The site on this target, a type II toxin-antitoxin system PemK/MazF family toxin, poses a problem of mixed chemistry. A binder has to cover aromatic and aliphatic side chains on a helix and nearby strands while accommodating the polar and glycine-rich loops around them.

Target sequence: MKPYQRGDVVIIDVPIPASGHVQGGKRPWVIVQNNMGNQFSPTSIVVPLTTKMKRLEMPTHVAFVWENLEQSMVECEQVRVIDITEDWKYVCTLPPQIMSHIDTALRNAFFYGGGVTDGE

Starting nanobody (VHH): QLQLVESGGGLVQAGGSMRLSCAASGSIINLVLGWHRQAPGKQRELVAAILGSLIMYDDSVKGRFTISRDNTKNTVYLQMNSLKVEDTAVYYCARIRFGGEGPRYYWGQGTQVTVSS

The two are predicted to dock like this:
């Protein structure tokens, strides 16, 4: 069984948070972990896809159409590290041009994101 | 709740080196962690972040600072080399959680770094 690669879209079931604003449930995610990490790490770095085209102007969002995906938007501000499990389901792989835009949006999520908030 | 405690700050001459440590009260595996700094009269700014194998640096510290982690000790490090007077700030370790309204930060107490000429 070969490891997932950067750019793979996979179905992952993530627990739904109580707030309702953080992405969860069974949905597609994009792997943004580099391929050295994908080969050797038991965890991966993923960002969620949604078909809701809200807040398209946000520098952390990347909208696209690709292969058998409905028009989708990646929300890089919801990036996560999660354990790789055997129940992940491969869907497709995004091309380098889309992944380049996702890289920019990830940097924006870290360096241009929102203000300070209280702890949980 | 996860607690973060910074240490390793102090006074250092320009051109010198210093390593900051951030000890967590629990597991840091699968957490997004970062170092921020706040100079007098300025806003707190991200210096470096680590998320799995993904590492990011502010442009002003690239090549001089290195973030790393030791998951067995639940500790995050910031190795600071070639220090400049403008690096003088309180340095904060943070857990970063992303949500629908942007990131949320859970801060340590901070450690003072003072770089003298």
């Amino acid at each position: 069984m070969k490891p997932y690669q950067r750019g793979d879209v996979v179905i992952i079931d993530v627990p739904i948070p109580a707030s309702g604003h953080v992405q969860g449930g069974k949905r597609p995610w994009v792997i943004v972990q580099n391929n050295m990490g994908n080969q050797f790490s038991p965890t991966s770095i993923v960002v969620p896809l949604t078909t809701k085209m809200k807040r398209l102007e946000m520098p952390t969002h990347v909208a696209f159409v690709w292969e058998n995906l409905e028009q989708s938007m990646v929300e890089c501000e919801q990036v996560r590290v999660i354990d790789i499990t055997e129940d992940w389901k491969y869907v497709c792989t995004l091309p380098p041009q889309i992944m380049s835009h996702i890289d920019t949006a990830l940097r924006n999520a870290f360096f241009y994101g929102g203000g300070v908030t209280d702890g949980e | 709740q996860l607690q973060l405690v910074e240490s390793g700050g102090g006074l250092v001459q320009a051109g010198g080196s210093m390593r900051l440590s951030c000890a967590a009260s629990g597991s840091i595996i699968n957490l997004v962690l970062g170092w921020h700094r706040q100079a007098p009269g300025k806003q707190r700014e991200l210096v470096a972040a680590i998320l799995g194998s993904l590492i990011m640096y502010d442009d002003s510290v690239k090549g001089r600072f290195t973030i790393s982690r030791d998951n067995t000790k639940n500790t995050v490090y910031l190795q600071m080399n070639s220090l400049k007077v403008e690096d003088t700030a309180v340095y904060y370790c943070a857990r970063i959680r992303f949500g629908g309204e942007g990131p949320r930060y859970y801060w340590g107490q901070g450690t003072q770094v003072t770089v003298s000429s």

Structures and binding effects alike are computed rather than measured, and they may be mistaken. Residues are numbered sequentially along each chain, not by an antibody scheme. Each step makes one change to the incumbent, the best binder so far, and is judged against it.

## Step 1: Met56

Can you tell whether p.Met56Trp compromises binding?

Prediction: Yes, modelled binding is severely compromised.

In CDR2, Met56 lies against the target's helical Leu106, Arg107 and Phe110. With tryptophan there, no reliable pose emerges. A flexible chain probably fits this surface in a way that a rigid double ring cannot. The starting design remains the incumbent.

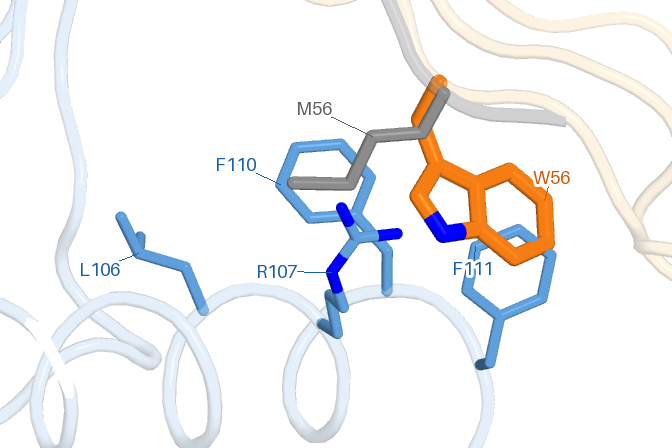
The p.Met56Trp variant is laid onto the earlier pose near target Leu106, Arg107, Phe110 and Phe111, with the old side chain gray, the new orange and target residues blue. Here and below, any dashes link polar atoms that lie close in one sampled model; the text counts only contacts that most of the models share.

## Step 2: Gly52

What does p.Gly52Ala do to affinity for the target?

Prediction: It raises the expected affinity.

Gly52 in CDR2 only grazes target Ile45 and Val81, whereas alanine rests against Ile45. Binder Leu51 loses its own contact with Ile45, and binder Leu54 gains one with target Phe110. The added methyl group plausibly fills a small hydrophobic gap. Ala52 is carried forward.

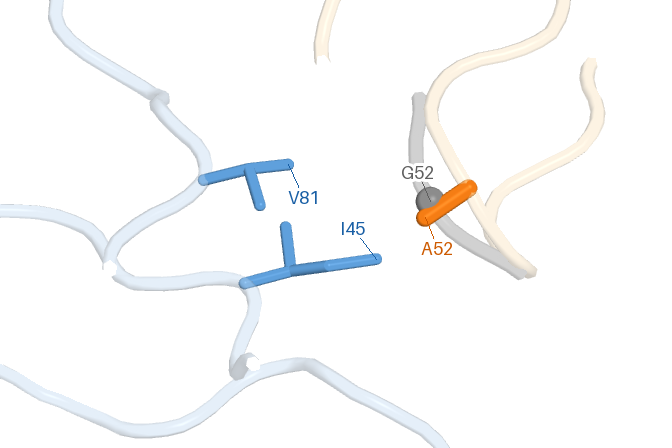
Shown is p.Gly52Ala beside target Ile45 and Val81.

## Step 3: Ser53

What verdict would you give p.Ser53Tyr?

Prediction: Unfavourable; computed binding goes down.

Ser53 in CDR2 lightly touches target Gln33, Asn34 and Ile45. Tyrosine reaches target Met36 and Gly37 instead, and binder Ala52 loses its packing on Ile45. Accommodating the ring may displace the loop. Serine stays.

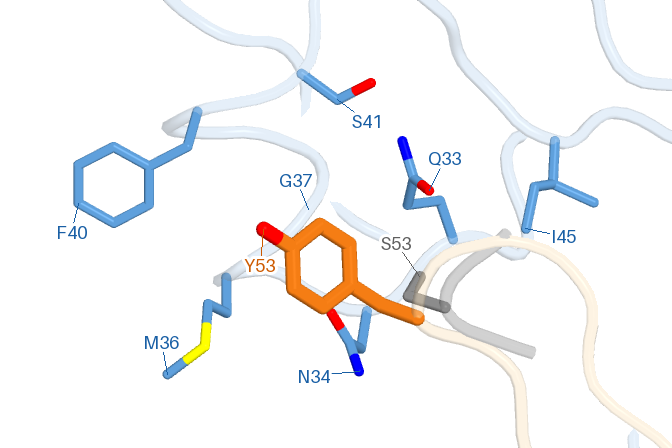
Target Gln33, Asn34, Met36, Gly37 and Ile45 appear with p.Ser53Tyr.

## Step 4: Leu51

Would you keep the p.Leu51Trp variant or drop it?

Prediction: Drop it; modelled binding suffers badly.

Leu51 in CDR2 meets Val81 on a target strand, a pairing of two aliphatic side chains. The tryptophan variant cannot be placed with confidence, which suggests too little room for an indole ring. Leucine is retained.

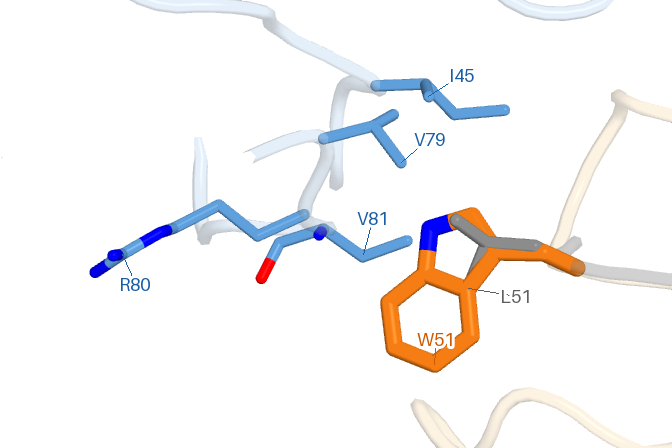
The p.Leu51Trp variant is overlaid on the earlier pose, near target Ile45, Val79, Arg80 and Val81.

## Step 5: Arg104

If p.Arg104Asp is introduced, what happens to binding?

Prediction: Binding is expected to stay about where it is.

Arg104 in CDR3 forms a salt bridge with target Glu120. Aspartate reverses the charge and finds no lasting partner. A bridge to the target's last residue, probably mobile and exposed to water, may be worth little. The incumbent stands.

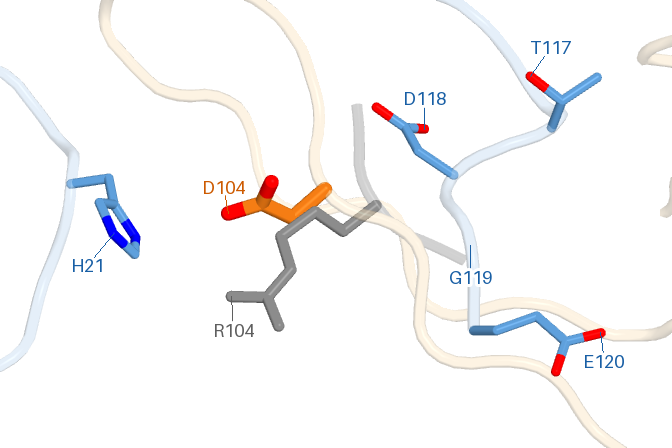
Here p.Arg104Asp appears with target His21 and Thr117 through Glu120.

## Step 6: Tyr105

Does p.Tyr105Trp represent an improvement in binding?

Prediction: No, it is a predicted regression.

Tyr105 in CDR3 skims target Asp118 and Gly119. Tryptophan adds only a glancing contact with target Phe110, while binder Asp58 comes away from target Phe111. The larger ring seems to bury too little to offset that loss. Tyrosine stays.

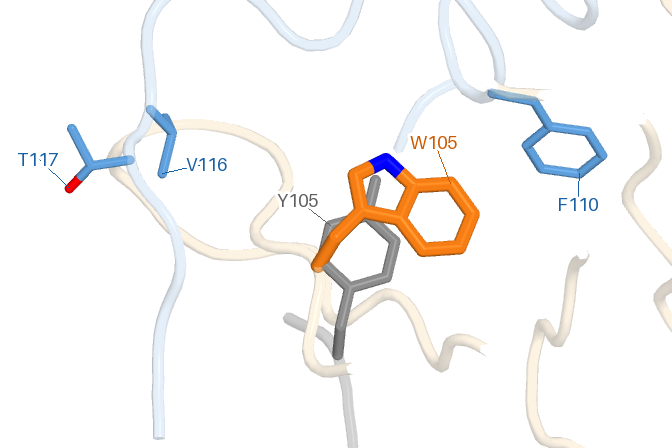
Shown is p.Tyr105Trp with target Phe110, Val116 and Thr117.

## Step 7: Tyr106

Can you tell whether p.Tyr106Ser compromises binding?

Prediction: It doesn't; it strengthens modelled binding.

Tyr106 in CDR3 hardly reaches target Gly119 and Glu120, and serine only brushes Asp118. The gains lie elsewhere in CDR3: Arg97 forms a salt bridge with target Asp118, Gly99 makes a backbone hydrogen bond with target Glu77, and Pro103 settles against target Gly115. Removing the ring may let the loop sit better. Ser106 joins the incumbent.

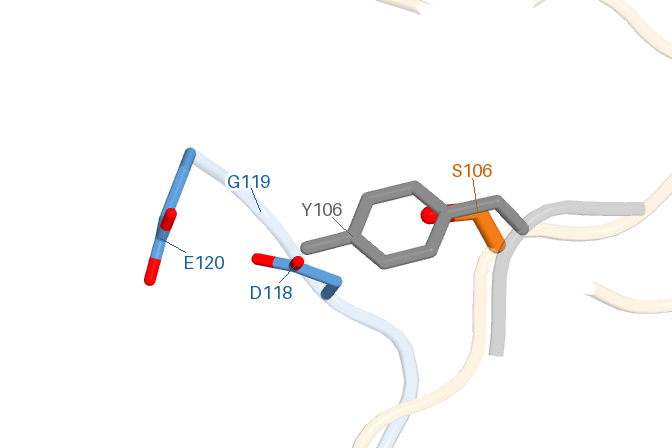
Target Asp118, Gly119 and Glu120 are drawn with p.Tyr106Ser.

## Step 8: Leu54

What does p.Leu54Ile do to affinity?

Prediction: It lowers the computed affinity.

Leu54 in CDR2 spans target Ile45, Leu106 and Phe110. Isoleucine keeps Ile45 and picks up target Val32, but leaves both helix residues. New contacts from binder Val32 to target Phe110 and binder Leu51 to Ile45 do not compensate. Branching nearer the backbone apparently gives the wrong shape for reaching the helix. Leucine remains.

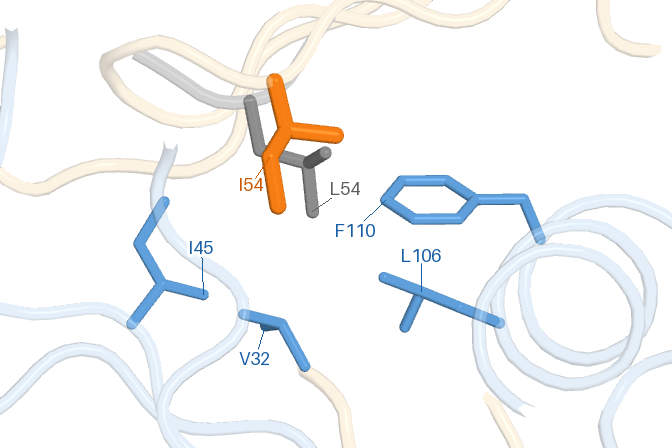
Here p.Leu54Ile sits among target Val32, Ile45, Leu106 and Phe110.

## Step 9: Phe98

What is your verdict on p.Phe98Trp?

Prediction: Strongly unfavourable; expected binding falls sharply.

Phe98 in CDR3 nestles against the hydrophobic target residues Val79, Ala109 and Phe110. Tryptophan retains Ala109 but trades the others for Met58, Thr60 and Glu77. Binder Asp58 loses target Phe111, and binder Gly99 its backbone bond to Glu77. Despite gains elsewhere, including a salt bridge from binder Glu101 to target Arg55, the larger ring appears to fit this patch poorly. Phenylalanine stays.

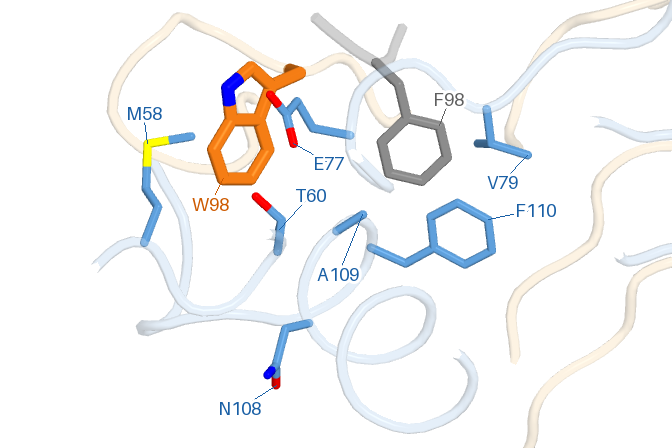
Shown is p.Phe98Trp with target Met58, Thr60, Glu77, Val79, Ala109 and Phe110.

## Step 10: Glu101

Would you keep p.Glu101Ala or drop it?

Prediction: Either way; modelled binding hardly shifts.

In this background, neither glutamate nor alanine holds a consistent target contact from this CDR3 position, so removing the carboxylate presumably costs little. The incumbent keeps Glu101.

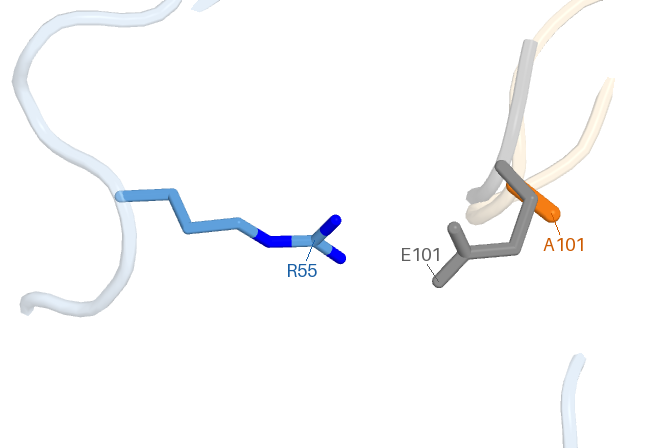
Target Arg55 is drawn beside p.Glu101Ala.

## Step 11: Ser53

What happens to binding when p.Ser53His is introduced?

Prediction: Computed binding decreases.

Histidine exchanges serine's light contacts with target Gln33, Asn34 and Ile45 for packing against Gly37. Binder Val32 and Leu51 gain contacts with target Phe110 and Ile45 respectively, without rescuing the variant. Like tyrosine, this ring may be unable to sit where serine does. The change is set aside.

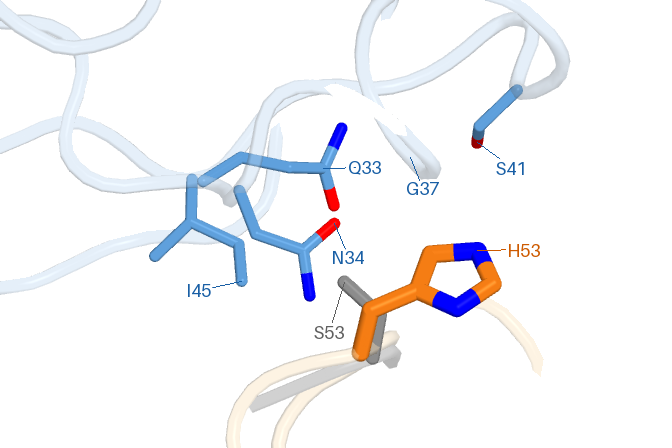
Here p.Ser53His appears with target Gln33, Asn34, Gly37, Ser41 and Ile45.

## Step 12: Ser53

Is p.Ser53Val an improvement in binding?

Prediction: No, a large regression is expected.

Valine leans on target Gln33, and binder Val32 gains target Phe110. However, CDR3 loses three links to the target's tail: Arg97's salt bridge to Asp118, Pro103's backbone bond to Val116 and Tyr105's packing on Gly115. Together with the ring variants, this suggests that position 53 suits a small, polar side chain. Serine remains.

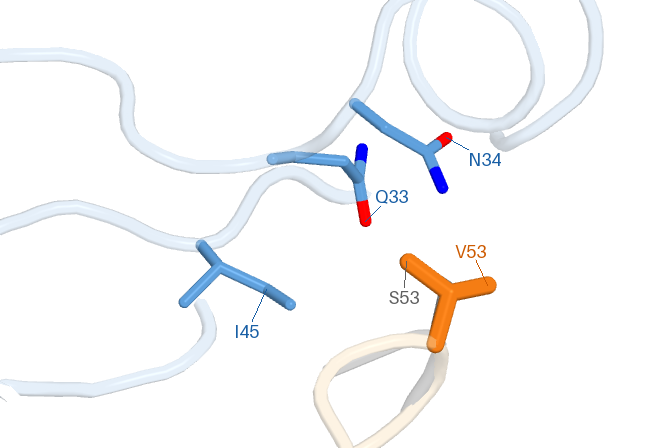
Shown is p.Ser53Val near target Gln33, Asn34 and Ile45.

## Step 13: Pro103

Can you tell whether p.Pro103Asn compromises binding?

Prediction: It doesn't; modelled binding grows stronger.

Pro103 in CDR3 lies against target Gly113 and Gly115 and shares a backbone hydrogen bond with Val116. Asparagine instead hydrogen-bonds to the backbone of target Ala109. Binder Val32 gains target Phe110, and binder Glu101 pairs with target Arg55. In exchange, binder Met56, Gly99 and Tyr105 lose contacts with target Phe111, Glu77 and Gly115 respectively. Unlike proline, asparagine can donate hydrogen bonds, and a hold on the helix may be worth more than one on a glycine-rich tail. Asn103 is carried forward.

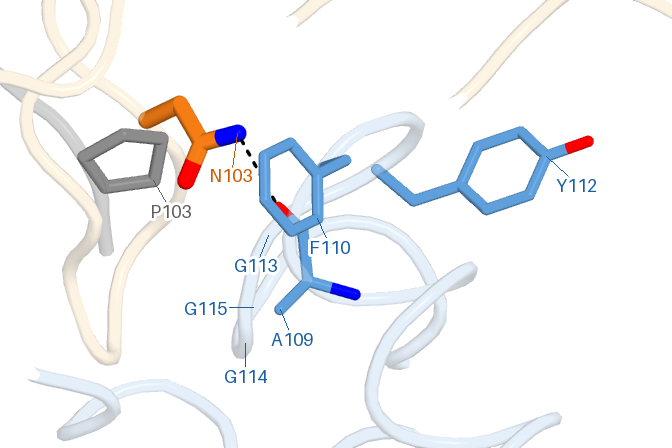
Target Ala109, Phe110 and Tyr112 through Gly115 are drawn with p.Pro103Asn.

## Step 14: Ser53

With Asn103 now in the binder, what does p.Ser53Val do to affinity?

Prediction: It lowers the expected affinity.

Valine again presses on target Gln33 in place of serine's faint contacts, this time with no contacts lost elsewhere. The contacts alone do not explain the decline, although it fits a preference for a small hydroxyl group beside this polar loop. The incumbent stands.

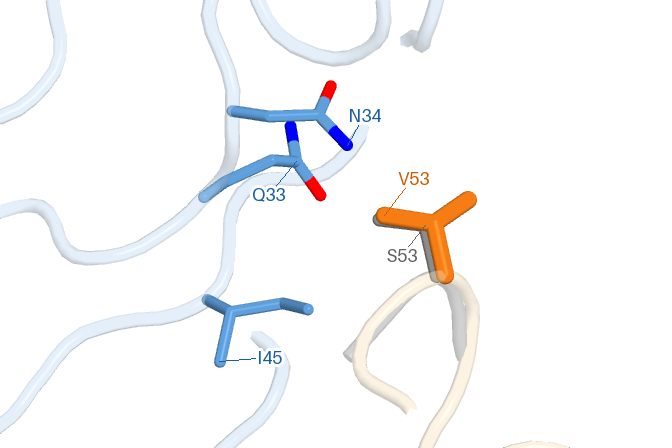
Here p.Ser53Val appears beside target Gln33, Asn34 and Ile45.

## Step 15: Met56

What verdict would you give p.Met56Ile?

Prediction: Unfavourable; computed binding weakens.

Isoleucine keeps methionine's contacts with target Arg107 and Phe110 but swaps Leu106 for Phe111. CDR3 gains backbone bonds to target Val116 and a salt bridge to Asp118, to no net benefit. Since tryptophan also fares poorly, the helix seems to favor a long, flexible, unbranched side chain. Methionine stays.

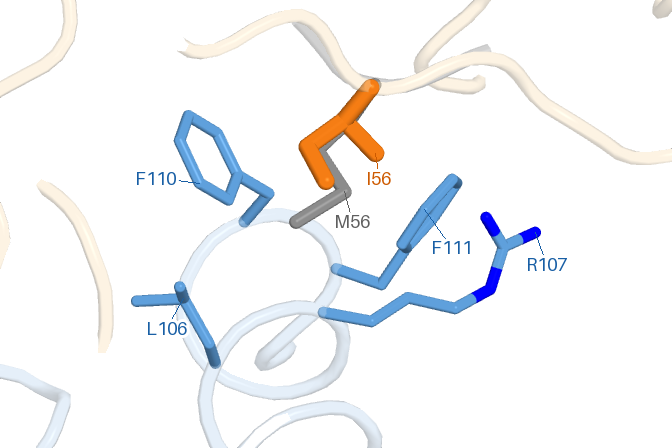
Shown is p.Met56Ile with target Leu106, Arg107, Phe110 and Phe111.

## Step 16: Asn30

Would you keep the p.Asn30Trp variant or drop it?

Prediction: Either way; modelled binding is about the same.

Asn30 in CDR1 just reaches target Val81. Tryptophan spreads over target Thr43, Val81 and Ile82, but binder Glu101 loses its salt bridge with target Arg55. Gain and loss may cancel. The incumbent keeps asparagine.

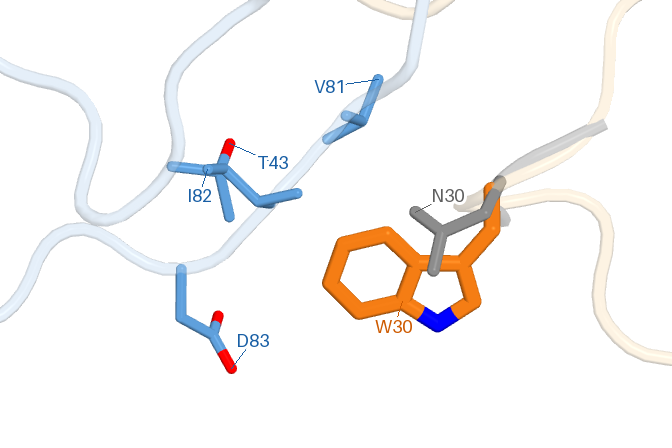
Target Thr43, Val81, Ile82 and Asp83 appear with p.Asn30Trp.

## What the target wants

The best design in this ranked series carries p.Gly52Ala, p.Pro103Asn and p.Tyr106Ser. It is predicted to bind far better than the start, with a confidently modelled interface.

Final sequence: QLQLVESGGGLVQAGGSMRLSCAASGSIINLVLGWHRQAPGKQRELVAAILASLIMYDDSVKGRFTISRDNTKNTVYLQMNSLKVEDTAVYYCARIRFGGEGNRYSWGQGTQVTVSS

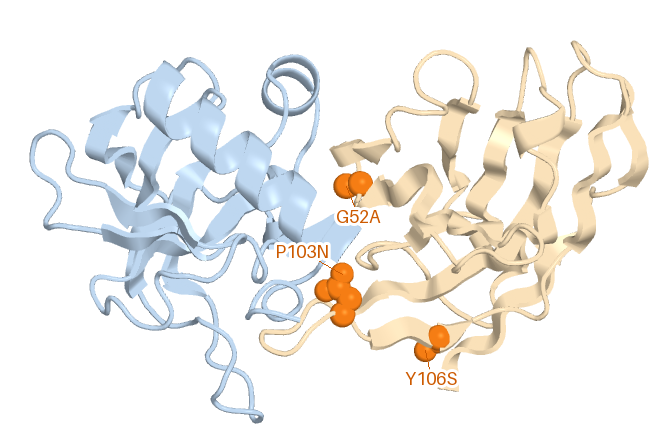
The whole final complex shows the target in pale blue, the binder in pale orange and the side chains that differ from the start as orange spheres.

The predictions favor close hydrophobic cover for target Phe110, supplied by binder Val32, Leu46, Ala49, Leu54, Met56 and Phe98. Shape matters: leucine at 54, methionine at 56 and phenylalanine at 98 each outrank the hydrophobic alternatives tried. Binder Leu51 and Ala52 extend this cover to the target's strands at Val79, Val81 and Ile45.

Around that core, the predictions favor small, polar serine at binder positions 53 and 106, and an asparagine at 103 that can reach the backbone of target Ala109. Binder Asp59 and Glu101 pair with target Arg107 and Arg55 in the final model, though no step isolates the worth of those bridges.

They argue against tryptophan at binder positions 51, 56, 98 and 105, branching next to the backbone at 53, 54 and 56, and rings at 53. The changes tried at 30, 101 and 104 make little predicted difference, and added contacts at the edge do not appear to make up for a poorer fit against the helix.